How does a small antibody domain hold a surface on which water-avoiding side chains lie beside negatively charged ones? Nonpolar groups favor burial, whereas a carboxylate is costly to strip of water unless it receives a hydrogen bond or an opposite charge in return. This was the problem posed by a largely helical site on the acyl carrier protein of Massilia.

The target sequence was: MSIDTFIGHFAEALETGAGALTPQTVFKDLDNWDSLAALSVIAMIDEHYGASIGGADLEKARSLQDLHELVAQRRA

The starting binder, a nanobody of 115 residues, was: QVQLQESGGGLVQAGGSLRLSCAVSGISVSTTYLYWYRQAPGKQRELVAIILTSGRELYADSAKGRFTISRDNTKNTVYLQMDNLKPEDTAVYYCNARVRGLTYWGQGTQVTVSS

Folding the sequences together gives this model.
């Protein structure tokens, strides 16, 4: 499962351009990041990856790469 | 053709309860991600609750402990039970469905909470 595909889905969930995001992006620093964005990302991860994550997981992850790795781990 | 139609809104006193319904046709609620949003006058639309296809429920902080999202697969309907209503809950409430990357909106139902 590609990190580029994950970033695309993440960008769609936040209604932002994928081209501005990289694996190193600290997603909690994005201008449009808030508690509602967090819920949209949780739903996106369930829809596309079948993984169950929560707000505590999003609090721990820093970069998009961190989040992608967490999702991969939860799918196993 | 997918259609969503909200109902159950109205005028209610603070502390009261309302149950909103979202009747869905053209798709099954059991295979669909269902969202409730609300929009107060002069404010941006905000997410209130989500029910995932698994049945897992997600709530915005403003809704936790007072609102309950649920679905009835036999009636193909999603509900938002709203208890202990406050004047700040006054808004137009919308249901929204997401399936396979497509998004569908209802027309909205007005909820007005008087003090």
């Amino acid at each position: 499962m590609s990190i580029d595909t994950f970033i695309g889905h993440f960008a769609e969930a936040l209604e932002t351009g994928a081209g501005a995001l990289t694996p190193q992006t600290v997603f909690k620093d994005l201008d449009n990041w808030d508690s509602l964005a967090a819920l949209s990302v949780i739903a996106m991860i369930d829809e596309h990856y079948g993984a169950s994550i929560g707000g505590a997981d999003l609090e721990k992850a820093r970069s998009l790469q961190d989040l992608h790795e967490l999702v991969a781990q939860r799918r196993a | 053709q997918v259609q969503l139609q909200e109902s159950g809104g109205g005028l209610v006193q603070a502390g009261g309860s309302l149950r909103l319904s979202c009747a869905v046709s053209g798709i099954s609620v059991s295979t669909t991600y269902l969202y409730w949003y609300r929009q107060a006058p002069g404010k941006q639309r905000e997410l209130v609750a989500i029910i995932l296809t698994s049945g897992r429920e997600l709530y915005a902080d403003s809704a936790k402990g007072r609102f309950t999202i649920s679905r009835d697969n036999t009636k193909n309907t999603v509900y938002l039970q709203m208890d202990n209503l406050k004047p700040e809950d006054t808004a137009v409430y919308y249901c929204n469905a997401r399936v396979r990357g497509l998004t569908y909106w209802g027309q909205g139902t007005q909820v007005t909470v008087s003090s």

Residues are numbered sequentially along each chain, not by an antibody convention, and CDR1, CDR2 and CDR3 are the nanobody's variable loops. Every structure and outcome here was computed, and no measurement of affinity supports them.

The starting design had no reliable placement on the target, so its residues had no contacts that could be assigned. Round 1 altered it by Y33N in CDR1 and R56H in CDR2. Its predicted grip was thereby loosened. The variant could not be placed reliably either, and neither substitution could be blamed separately.

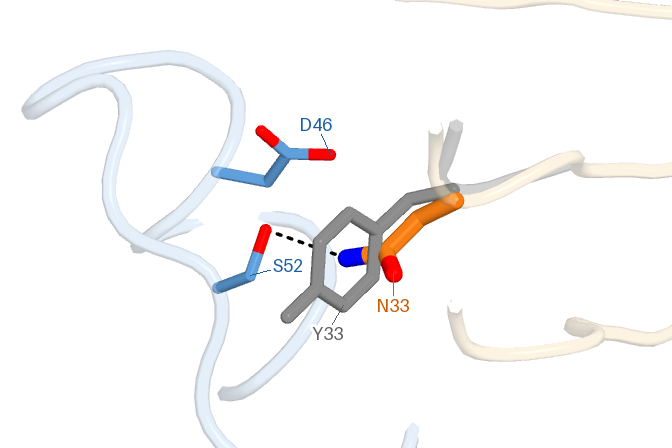
Y33N near target Asp46 and Ser52, with the old binder laid onto the new pose, the old side chain gray, the new one orange and target residues blue. In every panel, a dashed line is a polar contact in that particular model; the text goes by what most predictions agree on, which may be fewer bonds.

Round 2 gave the starting design I50Y and Y59S, which added an aromatic ring at one CDR2 position and removed one at another. So changed, it was expected to bind worse. Its position remained uncertain, leaving no contacts to explain the loss.

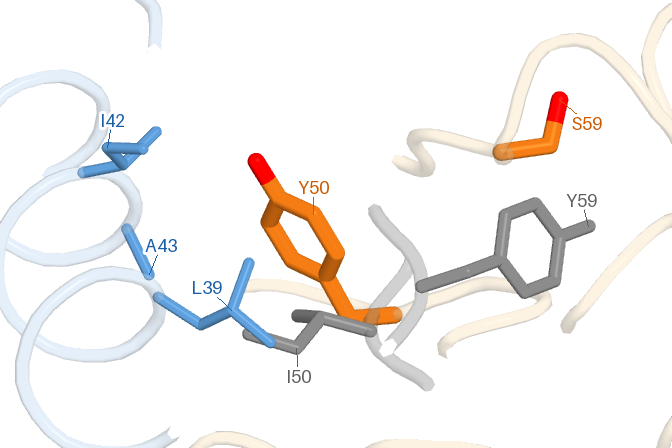
I50Y and Y59S, with target Leu39, Ile42 and Ala43.

In round 3, T103A trimmed a CDR3 threonine, whose partners were likewise unknown, to alanine. Once this was done, the binder was predicted to grip more loosely than the starting design. Again there was no dependable structure to interpret.

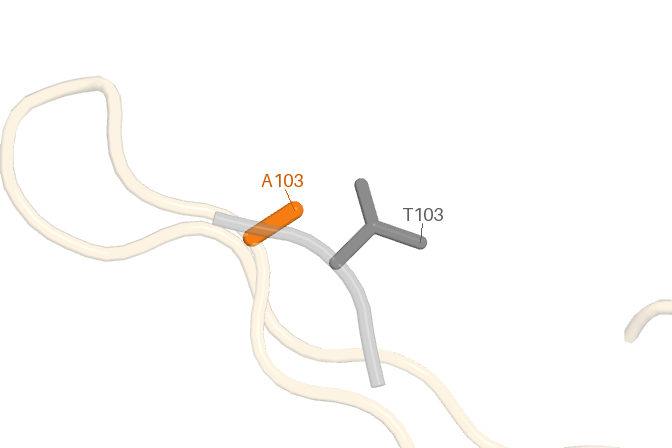
T103A, with no target residue near enough to be drawn.

Round 4 paired T103A with V99I, which lengthened another CDR3 side chain of the starting design by one carbon. In the modelled complex, this variant bound far more favorably, and it became the best design so far. The binder now had a credible pose, although neither Ile99 nor Ala103 touched the target steadily. Since T103A alone had done harm, V99I presumably mattered, by itself or in combination, perhaps through the shape of the loop.

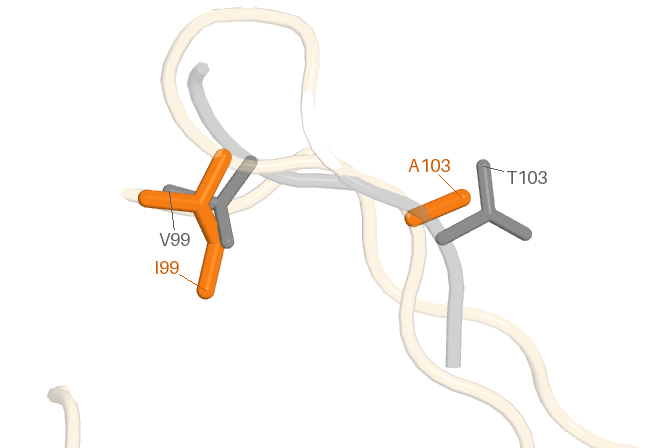
V99I and T103A, with no target residue within drawing range.

In round 5 that design was altered by Y59L, at a CDR2 tyrosine that only grazed target Leu39. Its computed grip was greatly loosened, and the pose became uncertain. So light a contact hardly explained this; the ring may also have supported the binder's own surface.

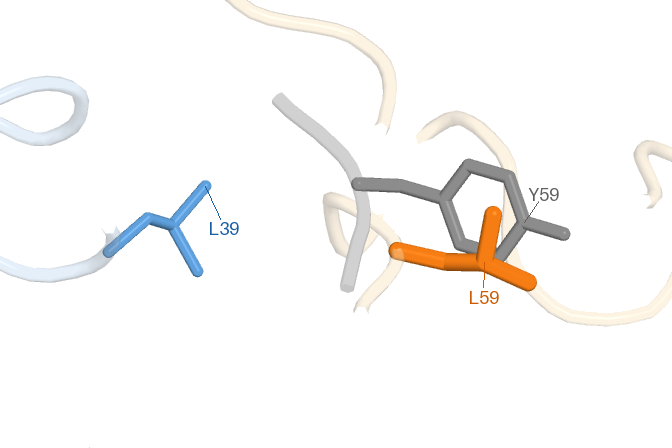
Y59L beside target Leu39.

Round 6 combined Y35A and Y59T. Binder Tyr35, in CDR1, had brushed target Ala43, as Tyr59 had brushed target Leu39. Given these substitutions, the binder was expected to bind far worse. No reliable pose survived. Removing both rings may have hollowed out the binding face, though their shares could not be separated.

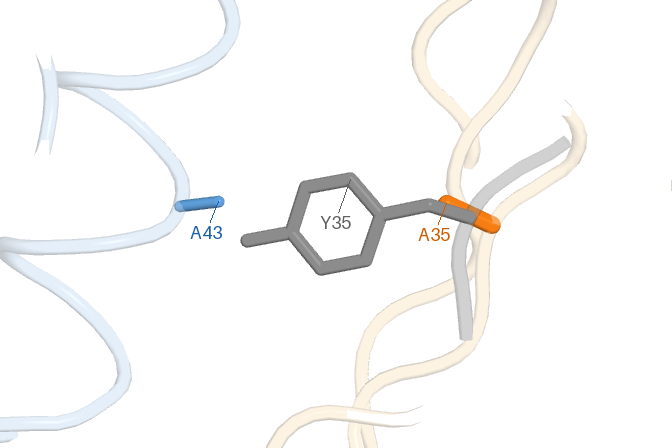
Y35A near target Ala43, with the variant laid onto the earlier design's pose.

Round 7 tried I50Y alone, where the binder's isoleucine lay against target Leu39. Once it was made, the predicted grip was much looser than that of the best design so far. The variant had no settled position. A compact aliphatic side chain suits a leucine partner, and tyrosine was probably too bulky for the space.

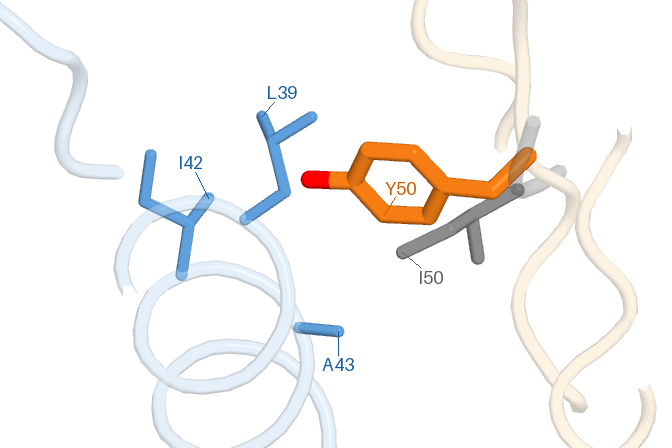
I50Y, with target Leu39, Ile42 and Ala43.

Round 8 made T53R and L58V in CDR2, where Thr53 lightly touched target Asp46 and Leu58 rested on target Ile42. In the model, the variant bound much less favorably and could no longer be placed with confidence. The shorter valine may have fallen short of its partner, or the long arginine may have crowded the interface.

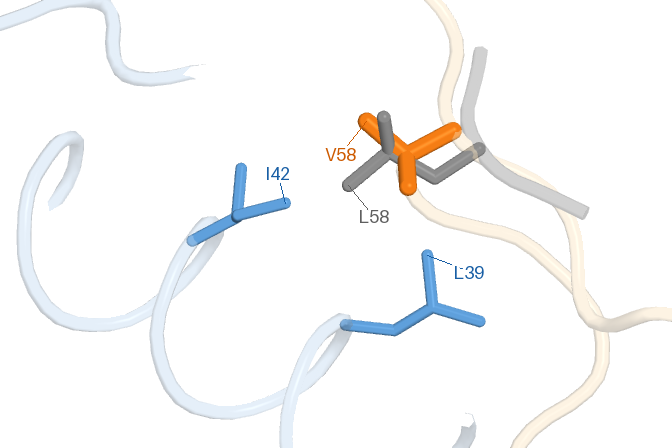
L58V, with target Leu39 and Ile42.

In round 9 the binder was altered by R56K. Its Arg56 had hydrogen-bonded to target Ser52 and to the backbone of target Ile53, in a loop following the helix. The predicted grip weakened sharply, and the pose was no longer dependable. Lysine kept the positive charge, so the likely loss was arginine's flat guanidinium group, which can offer hydrogen bonds to neighboring acceptors at once.

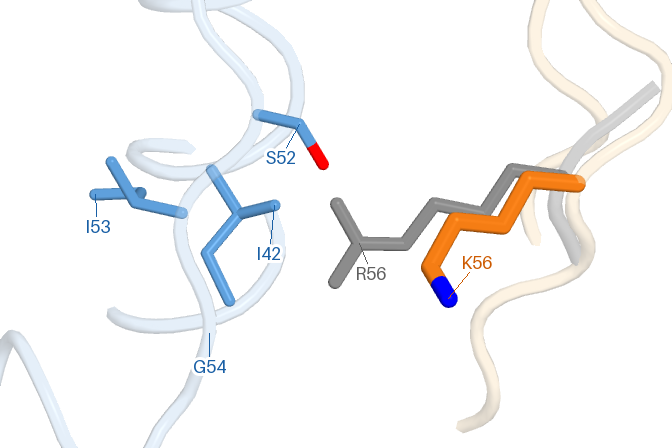
R56K near target Ile42, Ser52, Ile53 and Gly54, with the variant laid onto the earlier design's pose.

Round 10 brought together T53V and I99R. Binder Thr53 had only skimmed target Asp46, and Ile99 had no lasting partner. With these substitutions the binder was expected to bind better, and it replaced the round 4 design as the best so far. Val53 made no steady contact, Arg99 lightly touched target Glu47, and the backbone of binder Gly101 gained a hydrogen bond to that glutamate. Positive charge near an acidic patch plausibly helped, but neither substitution was tested alone.

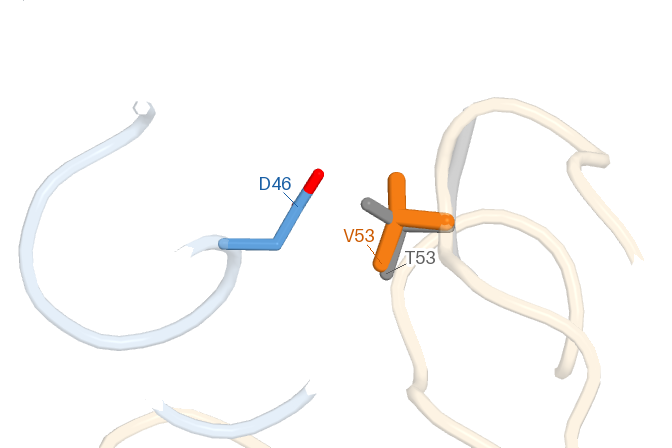
T53V near target Asp46.

Round 11 made T32S, removing a methyl group from a CDR1 residue with no persistent contact. Once it was made, the binder was predicted to grip more tightly than the best design so far, and Ser32 was carried forward. The serine had no steady partner either, so contacts did not explain the gain.

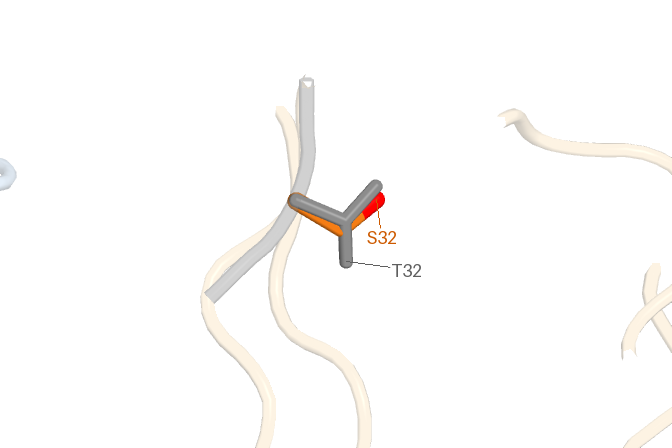
T32S, with no target residue close enough to appear.

Round 12 tested G101R in CDR3, where the glycine by now only grazed target Glu47. In the computed complex, the variant bound less favorably than the best design so far. Yet Arg101 hydrogen-bonded to target His48 and lay against it. Glycine permits backbone shapes that other residues resist, and losing that freedom may have cost more than the new contacts returned.

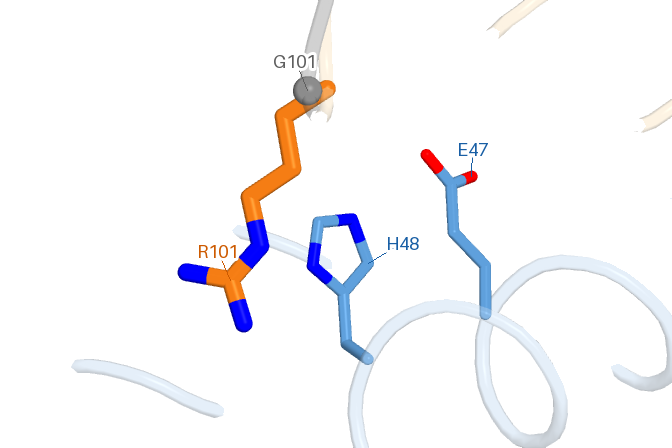
G101R, with target Glu47 and His48.

In round 13 the binder was altered by Y33R. Its Tyr33 had hydrogen-bonded to both the side chain and the backbone of target Asp46, while packing against that residue and Glu47. The modelled grip was greatly loosened, and no trustworthy pose remained. Although arginine complements acidic residues in charge, it apparently could not replace a rigid ring bearing a well-placed hydroxyl.

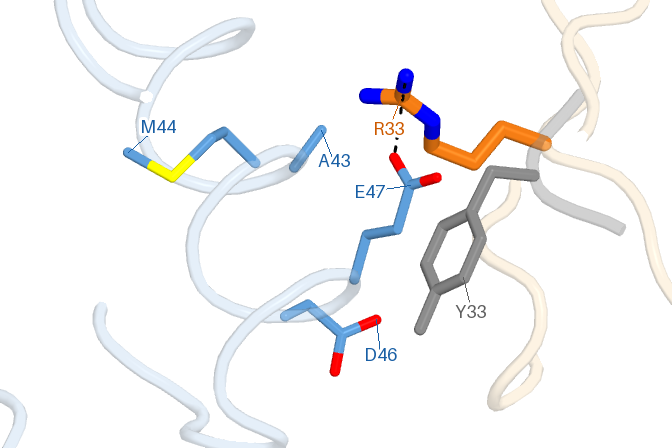
Y33R, with target Ala43, Met44, Asp46 and Glu47.

Round 14 put Y33N at the same position, again replacing the tyrosine that engaged target Asp46 and Glu47. Given this substitution, the binder was expected to bind far worse. Asn33 formed a hydrogen bond to the backbone of target Ala43, but the tyrosine's contacts were gone. Asparagine was probably too short and too small to do the same work.

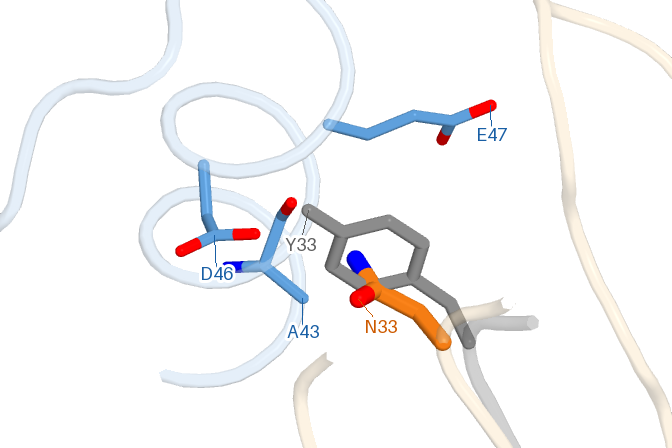
Y33N, with target Ala43, Asp46 and Glu47.

Round 15 made R98N in CDR3, where the arginine formed salt bridges with target Glu12 and Glu47 and also lay along the latter. Once it was made, the predicted grip was far looser than that of the best design so far. Asn98 merely brushed target Glu47. A short, neutral amide presumably could neither span the glutamates nor offset their charge.

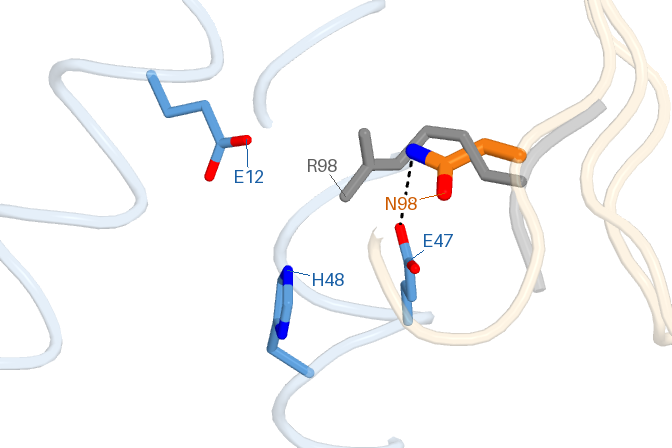
R98N, with target Glu12, Glu47 and His48.

Round 16 combined Y33M with I50Q. Binder Tyr33 had engaged target Asp46 and Glu47, and Ile50 now nestled against target Leu39 and Ala43. In the model, the variant bound much less favorably, with no secure placement. Methionine lacked the tyrosine's hydroxyl, and glutamine brought a polar amide to a nonpolar patch; either could have been responsible.

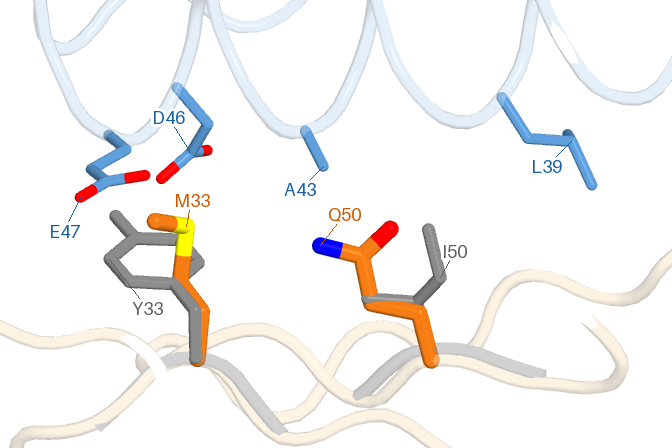
Y33M and I50Q near target Leu39, Ala43, Asp46 and Glu47, with the variant laid onto the earlier design's pose.

In round 17 the binder was altered by L52M and R98N. Its Leu52, in CDR2, had pressed against target Ala43 and Asp46, while Arg98 bridged target Glu12 and Glu47. The computed grip fell steeply, and the pose became unreliable. Since R98N had been very damaging alone, little could be inferred about the methionine.

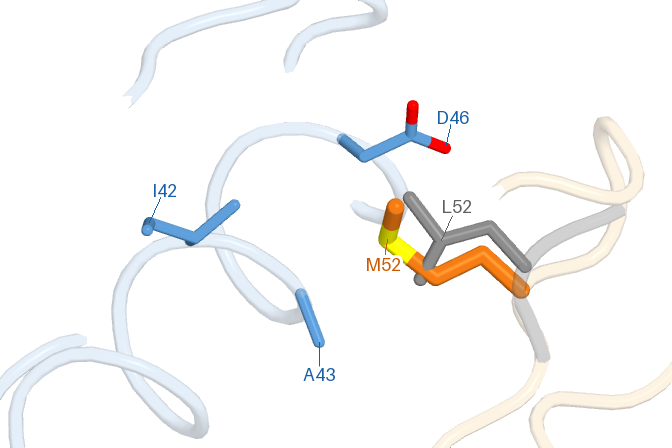
L52M, with target Ile42, Ala43 and Asp46.

Round 18 replaced the same salt-bridging arginine through R98T. With this substitution the binder was expected to bind far worse. Thr98 kept only a glancing contact with target Glu47. The resemblance to asparagine suggested that this position needed length, positive charge or both.

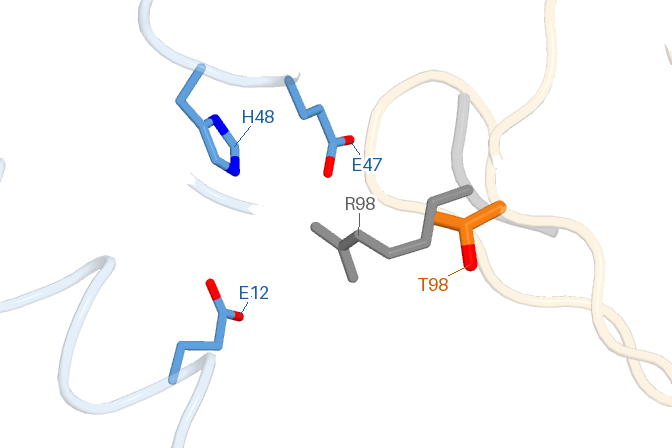
R98T, with target Glu12, Glu47 and His48.

Round 19 tried Y35A alone, at a tyrosine that now packed against target Ala43. Once it was made, the binder was predicted to grip far more loosely than the best design so far. It had no dependable pose. A target alanine offers only a methyl group, so the binder probably had to supply the bulk that closed the gap.

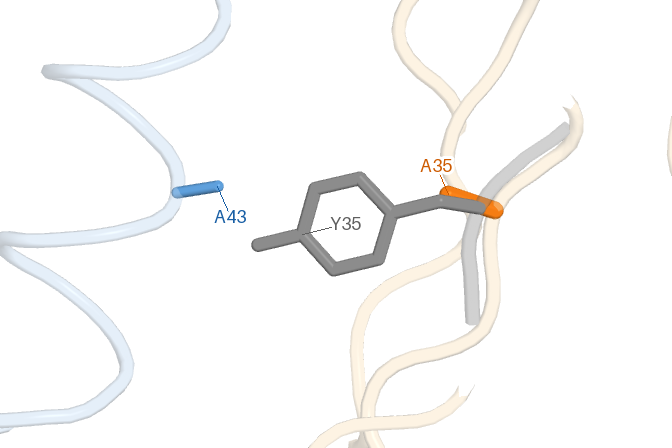
Y35A near target Ala43, with the variant laid onto the earlier design's pose.

The best design overall was that of round 11, which differed from the start by T32S, T53V, V99R (by way of isoleucine) and T103A. It was predicted to bind far better than the starting design, although its modelled interface was only moderately certain.

Its sequence was: QVQLQESGGGLVQAGGSLRLSCAVSGISVSTSYLYWYRQAPGKQRELVAIILVSGRELYADSAKGRFTISRDNTKNTVYLQMDNLKPEDTAVYYCNARRRGLAYWGQGTQVTVSS

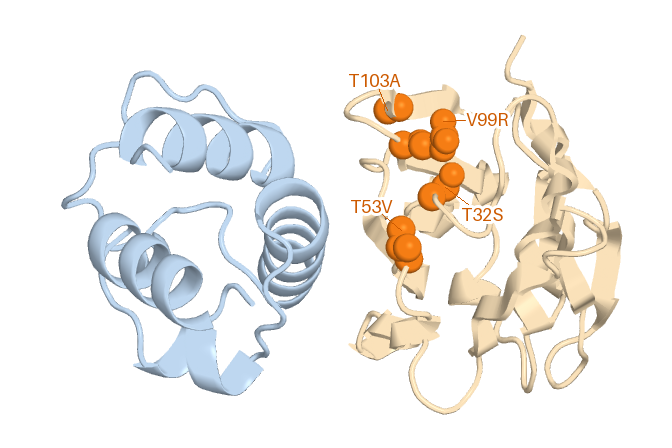
The whole final complex, with the target pale blue, the binder pale orange and the side chains that differ from the start as orange spheres.

What, then, did this target want? On its nonpolar patch, the predictions favored close hydrophobic packing: binder Ile50 against target Leu39 and Ala43, the ring of Tyr35 over target Ala43, Leu52 against target Ala43 and Asp46, and Leu58 against target Ile42. The two leucines were changed only alongside other residues, so their importance was less certain. Binder Tyr59 also appeared worth keeping, despite its light contact.

On the polar surroundings, the predictions favored particular shapes as well as charges: a tyrosine at binder position 33 for target Asp46 and Glu47, an arginine at 98 to span target Glu12 and Glu47, and an arginine at 56 for target Ser52 and the Ile53 backbone. In the binder's framework, Arg45 formed a salt bridge with target Glu15 and Leu47 rested on target Leu39, though neither was varied.

The predictions argued against shrinking the tyrosines, enlarging Ile50 to an aromatic ring, exchanging Arg56 for lysine or Arg98 for a short neutral residue, and adding arginine at 33 or 101 merely because the target was acidic. They favored preserving the main contacts and varying the loop positions around them, since every retained substitution lay where the binder touched the target lightly or not at all.